# Side-chain swaps in a minibinder against a flavin reductase like domain

A methionine on a strand of the target, a flavin reductase like domain-containing protein, marks the site studied here. It belongs to a largely nonpolar patch next to a short helix, and the starting 93-residue minibinder is modelled with its four strands laid across this surface.

Target sequence: MDTKALRQALGGFATGVCVITAPDMDHVDGHIVGMTANSFSSVSLAPALVQWCLDLKAHRYAVYAQAPKFGINILSGSQEALSRRFARENAHIIPEEGLISPLHPLRLNNVAAFLACDLYEARMLGDHLVIVGEITHFEADPAQGGLTFFRGKYGQIGALS

Starting binder sequence: GPRVKITVIKLRIRDEETGEEYTVTIVIFESRGPNYREDDPSSEPTGFVIIRFKSPGRSEPLVVPIDADREFIEKVKRNPEEVVREVLRELNR

Predicted starting complex, target first:
């Protein structure tokens, strides 16, 4: 199967963009790592379940895979630079940067929504782990538009009528 | 509540034939169904093990996903280096 053509076809489904945050349990200072993903989806409301997919070849997959608690930070339209940063390897968050919200240790500032999750289930499917989280706390900022990703390009959700 | 137990094992392995040094991360996932009992050997978890080999000589990691029963999971926990060396031999690098 032509993987490039498949990826282009899959890109026809516009998505939001999130940054998955988790503590790096192997880091001497316990810094938080972040990883950009657009594979987020809701799963259930009762229990409150969400999922995202983790590439088995990701640089720090073990940090995310072993995280008993993680954050899903749904990015606002102004946060393309954060998305690009956390799409790269080596994405530890240094506390002095001021990126972490005082509202929760895994919450990034200025996001459109934040979901605090406990690990609920994981399944190995092909070249990814499907990671299911149970939402334990959530916050939304309805004034924020969302960052979007479509056919390899970022966009924004404008004002809604 | 959580339905999965995760165990992480890290080790370094030198391939004795090639001299290549690997940083190896093993992640063990054990699903705990409603009837699972940790003290009952007949209470089998469904699970899998992911072994990731990273080396300075490679641009991408070697990733070996393995479906796992309880016997294999316990073997990995008891003798992780032995399992990793068996997997390396099978990879025929």
């Amino acid at each position: 199967m032509d993987t490039k053509a498949l990826r282009q076809a899959l890109g026809g489904f516009a998505t939001g963009v999130c940054v998955i945050t988790a503590p790096d349990m192997d880091h001497v200072d316990g810094h938080i790592v972040g990883m950009t993903a657009n594979s987020f989806s809701s799963v259930s409301l009762a229990p409150a379940l969400v999922q995202w997919c983790l590439d088995l070849k990701a640089h720090r997959y073990a940090v995310y895979a072993q995280a008993p608690k993680f954050g899903i930070n749904i990015l606002s339209g102004s946060q393309e630079a954060l998305s690009r940063r956390f799409a790269r390897e080596n994405a530890h968050i240094i506390p002095e940067e001021g990126l972490i919200s005082p509202l929760h240790p895994l919450r990034l500032n200025n996001v459109a929504a934040f979901l605090a999750c406990d690990l609920y289930e994981a399944r190995m499917l092909g070249d990814h782990l499907v990671i299911v989280g149970e939402i334990t706390h959530f916050e939304a900022d309805p004034a924020q538009g969302g960052l979007t990703f479509f056919r390899g390009k970022y966009g924004q959700i404008g004002a809604l009528s | 509540g959580p339905r999965v137990k995760i165990t992480v094992i890290k080790l370094r392995i030198r391939d004795e034939e090639t001299g290549e040094e690997y940083t190896v991360t093993i992640v063990i996932f054990e699903s705990r169904g409603p009837n699972y009992r940790e003290d009952d050997p007949s209470s089998e978890p469904t699970g899998f093990v992911i072994i990731r080999f990273k080396s300075p000589g490679r641009s991408e990691p070697l990733v070996v996903p393995i479906d796992a029963d309880r016997e294999f999971i316990e073997k990995v926990k008891r003798n992780p280096e032995e399992v990793v060396r068996e997997v390396l031999r099978e990879l025929n690098r």

All structures are computed, and every effect comes from comparing how a prediction model rates the interfaces, with nothing measured. Each candidate is made from the best design so far, called the template, and judged against it. Swaps are always in the binder.

## The sheet face and its surroundings

Candidate 1, I6L/F48N, is predicted to bind worse, and the starting design remains the template. There, I6 in binder strand 1 rests on target Q66 and L119, while F48 in strand 3 covers target A122, R123, M124 and L129. The candidate cannot be placed reliably on the target. A small polar amide is probably a poor substitute for a ring on this patch, but the two swaps are not tested separately.

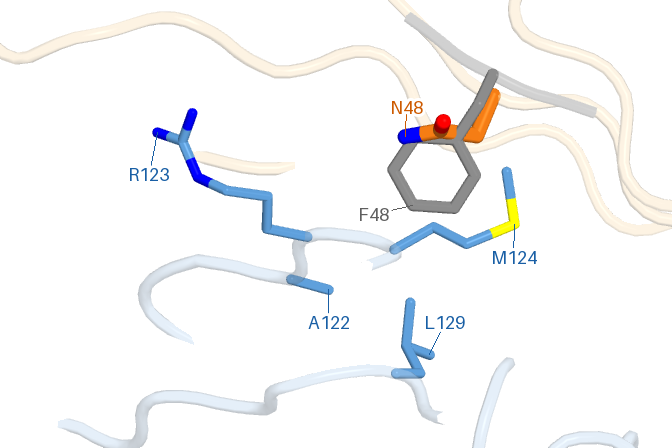
F48N is shown beside target A122, R123, M124 and L129, with the old side chain gray, the new one orange and target residues blue. The close-ups each come from a single predicted structure, whose polar contacts are dashed; the discussion ignores those that don't recur across predictions.

Candidate 2, K10H/I66F, leaves predicted binding about the same and is not kept. In strand 1, the salt bridge from K10 to target D26 gives way to a hydrogen bond from histidine, which may compensate for it. Binder position 66, in strand 4, only grazes target M124 with either side chain.

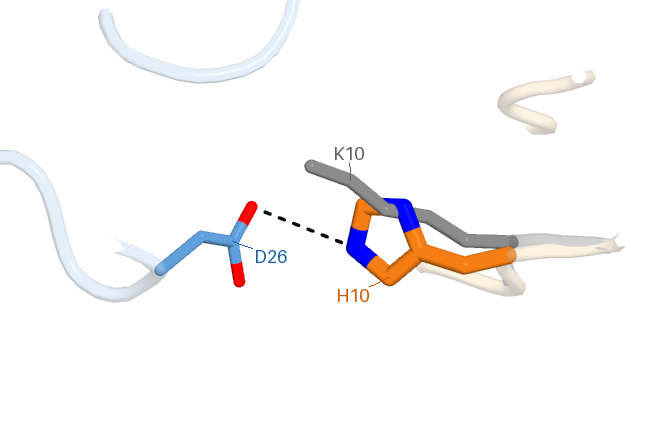
K10H is shown with target D26.

Candidate 3, E16P, makes no appreciable difference to predicted binding, so the template stands. Neither glutamate nor proline at this loop position keeps up any contact with the target.

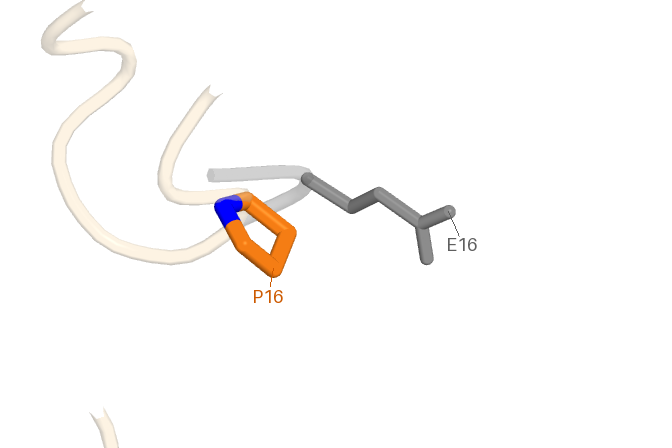
E16P is shown with no target residue near enough to draw.

Candidate 4, R52V/I66M, is predicted to boost binding and becomes the template. In strand 3, R52 hydrogen bonds to the backbone of target A58 and H59 and leans on H59 and Y61, whereas valine sits against A62 in the target helix. Binder M66 loses the glancing contact that isoleucine makes with target M124. Elsewhere, binder V4 gains a main-chain hydrogen bond with target Y120, and binder T25 and V27 reach target A62 and Q66, respectively. Removing the long arginine may let the sheet settle against the helix, although neither swap can be credited alone.

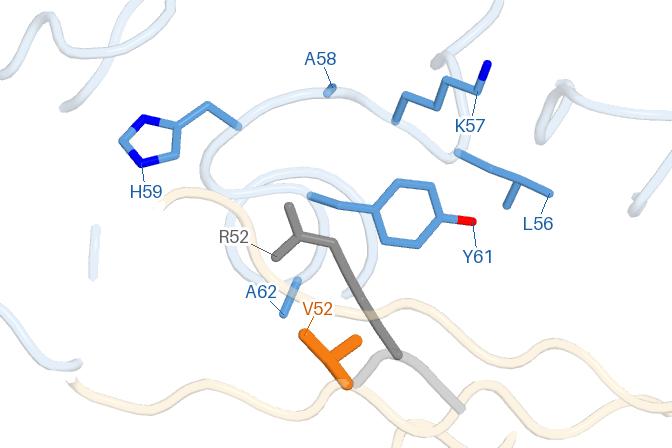
R52V is shown with target L56, K57, A58, H59, Y61 and A62.

## The target strand from L119 to M124

With F48Y, candidate 5 is predicted to bind far worse and is set aside. The template's F48 lies over target A122, R123, M124 and L129, while the tyrosine version has no dependable modelled position. Since the only addition is a hydroxyl, the patch seems to lack either room or a hydrogen-bond partner at the tip of the ring.

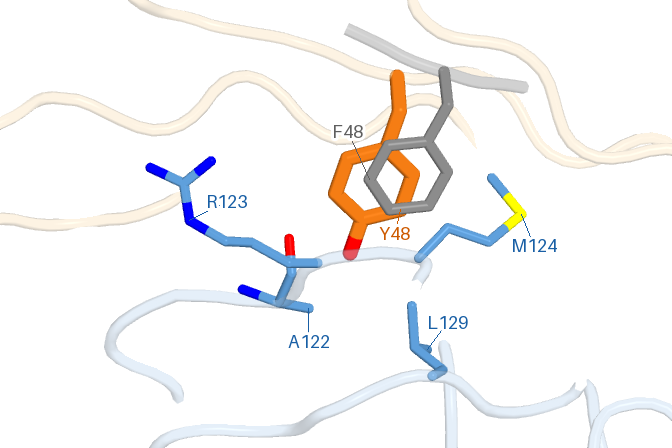
F48Y is shown against target A122, R123, M124 and L129.

Candidate 6, V8S/P65I, is predicted to diminish binding sharply and is not carried forward. In the template, V8 in strand 1 meets target Q66, and P65 in strand 4 meets target M124. The candidate's placement is too uncertain to assign new contacts. Serine offers less nonpolar surface, and isoleucine replaces a compact, rigid ring with a branched chain, so either could be responsible.

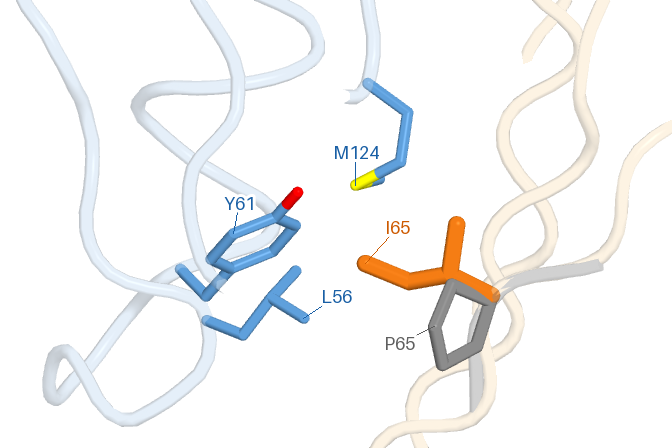
P65I is shown with target L56, Y61 and M124, with the variant laid onto the earlier design's pose.

R3V, in candidate 7, is also predicted to diminish binding greatly, and arginine stays. Binder R3, in the loop just before strand 1, pairs its backbone with that of target Y120, makes a further hydrogen bond to that residue and lies against it. Valine yields no trustworthy complex. Its short, branched side chain probably cannot match the reach or polar contacts of arginine.

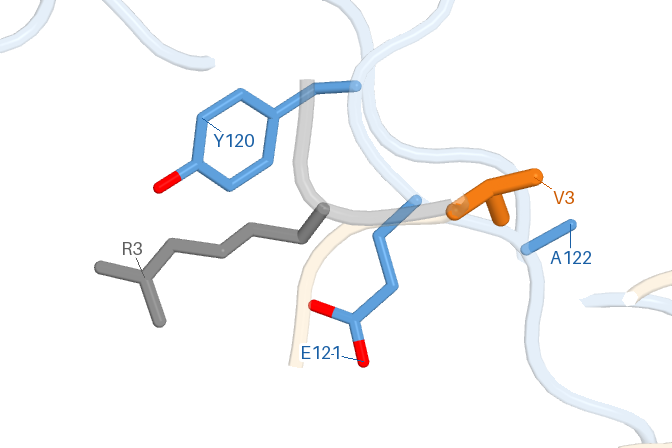
R3V is shown beside target Y120, E121 and A122.

Candidate 8 combines F48Q/V63L and is predicted to bind much worse, leaving the template unchanged. The swaps replace the ring over the target's M124 patch and the strand 4 valine that touches target Y61, and no clear binding arrangement emerges. The result fits a preference for phenylalanine at binder position 48, though the leucine may contribute.

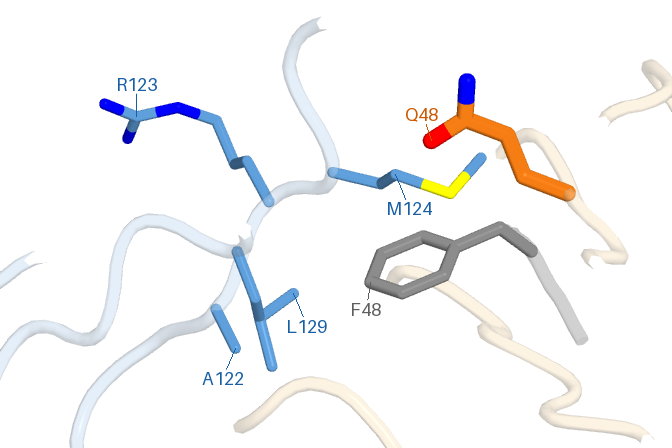
F48Q is shown with target A122, R123, M124 and L129.

For candidate 9, V4N, the prediction is again far worse binding, so valine is retained. In strand 1, V4 contacts target L119 and E121 while its backbone hydrogen bonds to that of Y120. With asparagine, the binder's position is unresolved. Valine favors an extended strand and offers a nonpolar surface, and both properties plausibly support this pairing.

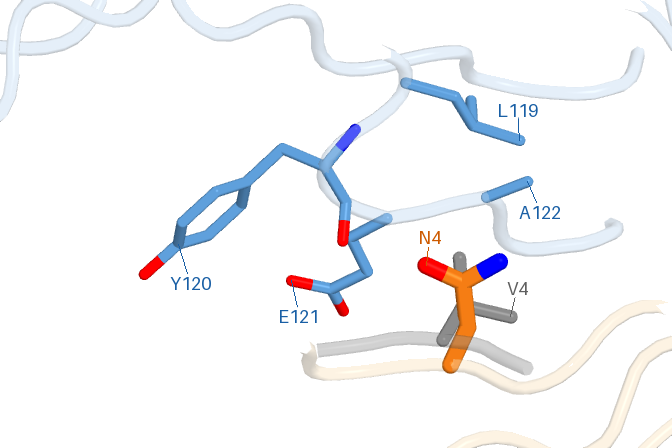
V4N is shown alongside target L119, Y120, E121 and A122.

## The target helix around Y61 and A62

Candidate 10, K54E, is predicted to bind better and takes over as the template. K54, in strand 3, has no lasting target contact, and glutamate only brushes target A62. Binder V52 gains contact with target Y61, while binder I50 loses contact with target M124. These small shifts do not clearly explain the gain, which might reflect the charge reversal.

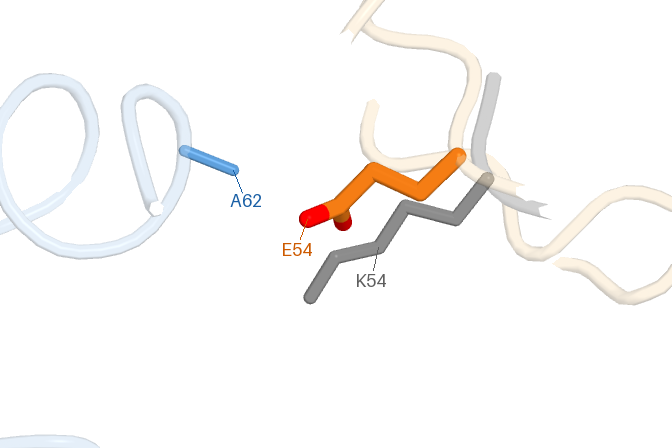
K54E is shown near target A62.

Candidate 11, R3A/V27E, is predicted to diminish binding severely and is dropped. In the template, R3 engages target Y120 and E121, and V27 in strand 2 rests on target Q66. The candidate gives no reliable geometry. Alanine removes most of the arginine side chain, and glutamate brings a charge to a packed position, but their effects cannot be separated.

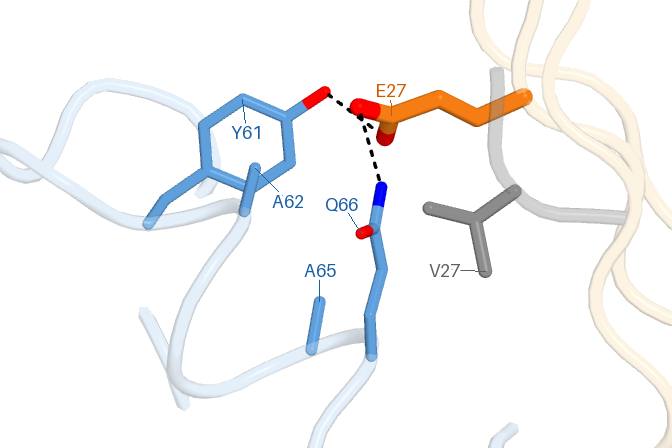
V27E is shown facing target Y61, A62, A65 and Q66.

Predicted binding is essentially unchanged by I50V in candidate 12, and the template keeps isoleucine. From strand 3, I50 touches target Y61 and L129, whereas the shorter valine reaches only Y61. The L129 contact from this position therefore appears dispensable.

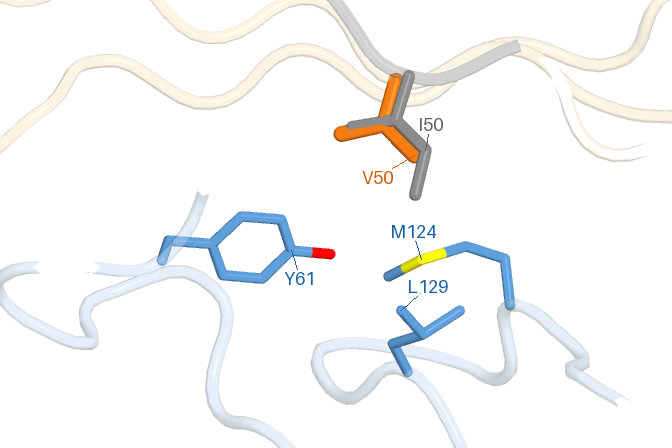
I50V is shown with target Y61, M124 and L129.

Candidate 13, V63Y, is predicted to bind far worse and is not adopted. Binder V63 fits against target L56 and Y61. With tyrosine, the binder takes a different pose in which this residue meets target P68, suggesting that the ring is too large for the original space.

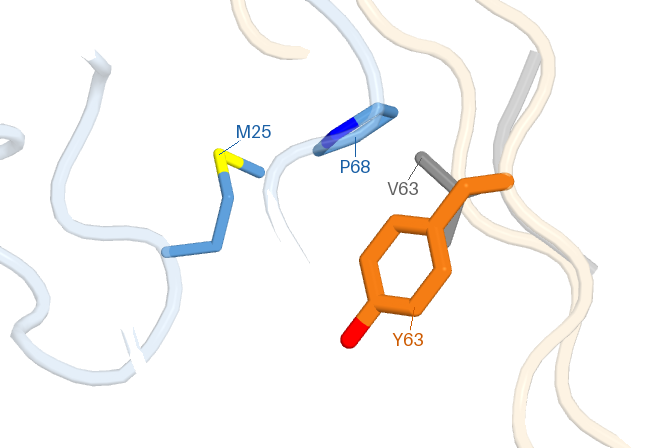
V63Y is shown with target M25 and P68, with the old binder laid onto the new pose.

## Binder strand 1 opposite target D26 and Q66

K10R, in candidate 14, is predicted to diminish binding markedly, so lysine remains. In the current template, K10 lies against target D26, forms a salt bridge with it and hydrogen bonds to target Q66. Arginine preserves only the salt bridge. Because histidine is tolerated in an earlier template, the fit of the side chain may matter more than positive charge alone.

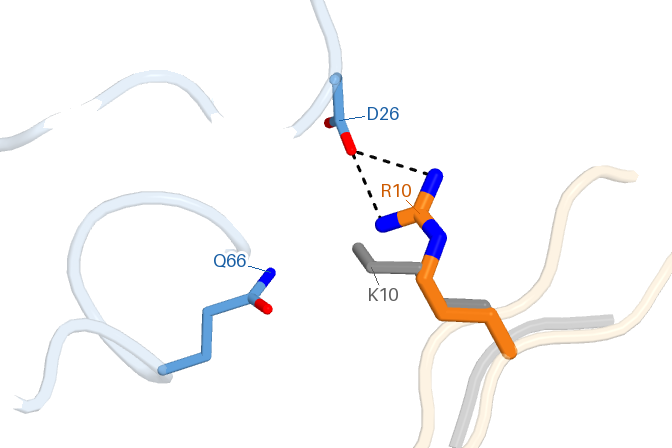
K10R is shown with target D26 and Q66.

Candidate 15, V8L, is predicted to bind much worse, and the template holds. Both side chains contact target Q66, so the contacts do not account for the loss. Leucine is longer and lacks the beta branching of valine, which could disturb how the strand sits.

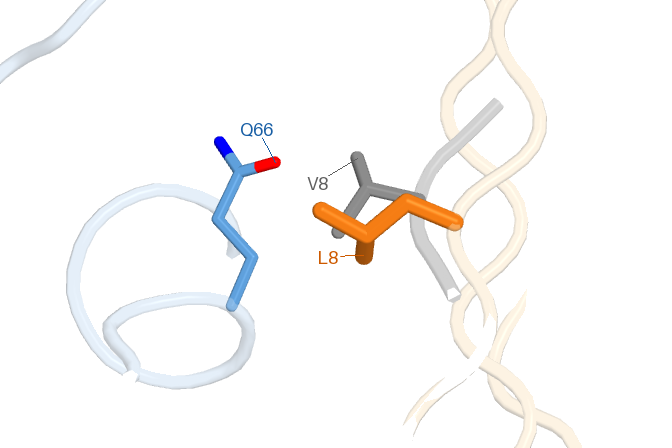
V8L is shown against target Q66.

Candidate 16, I6Q, is predicted to boost binding and becomes the template. Glutamine keeps the contacts that isoleucine makes with target Q66 and L119 and adds a hydrogen bond to the backbone of target A65. Binder V27 also gains contact with A65. The benefit probably comes from an amide that finds a partner without giving up packing.

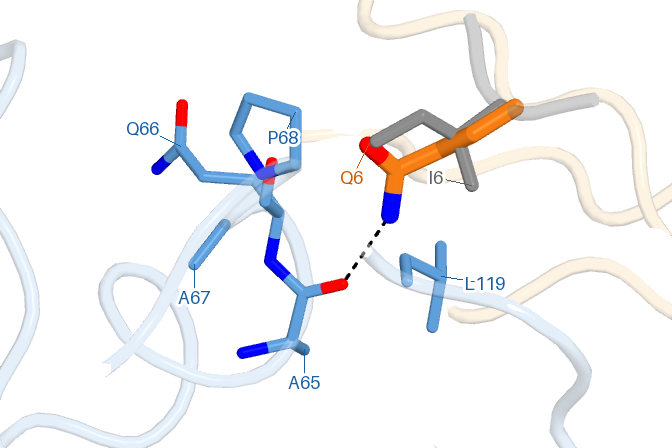
I6Q is shown with target A65, Q66, A67, P68 and L119.

## The interface as a whole

The best design is candidate 16, which carries I6Q/R52V/K54E/I66M and is predicted to bind far better than the start.

Final binder sequence: GPRVKQTVIKLRIRDEETGEEYTVTIVIFESRGPNYREDDPSSEPTGFVIIVFESPGRSEPLVVPMDADREFIEKVKRNPEEVVREVLRELNR

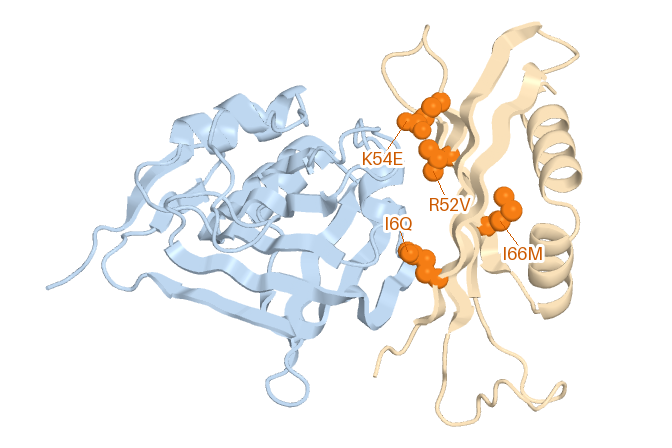
The final complex is shown with the target pale blue, the binder pale orange and the side chains that differ from the start as orange spheres.

Along the target strand, the predictions favor arginine at binder position 3 and valine at 4, both pairing with the backbone of Y120, and phenylalanine at 48 over A122, R123, M124 and L129. Around the target helix, they favor compact nonpolar side chains: valine at binder positions 8 and 63, and isoleucine or valine at 50. Binder V27, V52 and P65 fit the same preference for compact residues, though their support comes only from paired swaps.

Polar residues are favored where they reach a partner, as binder Q6 does with the backbone of target A65, and binder K10 with target D26 and Q66. Glutamate is preferred to lysine at binder position 54, for reasons that remain unclear. The predictions argue against a hydroxyl on the ring at 48, valine at 3 and asparagine at 4. They also argue against extra bulk in the form of leucine at 8, arginine at 10 or tyrosine at 63, so even swaps that look conservative call for caution on this surface.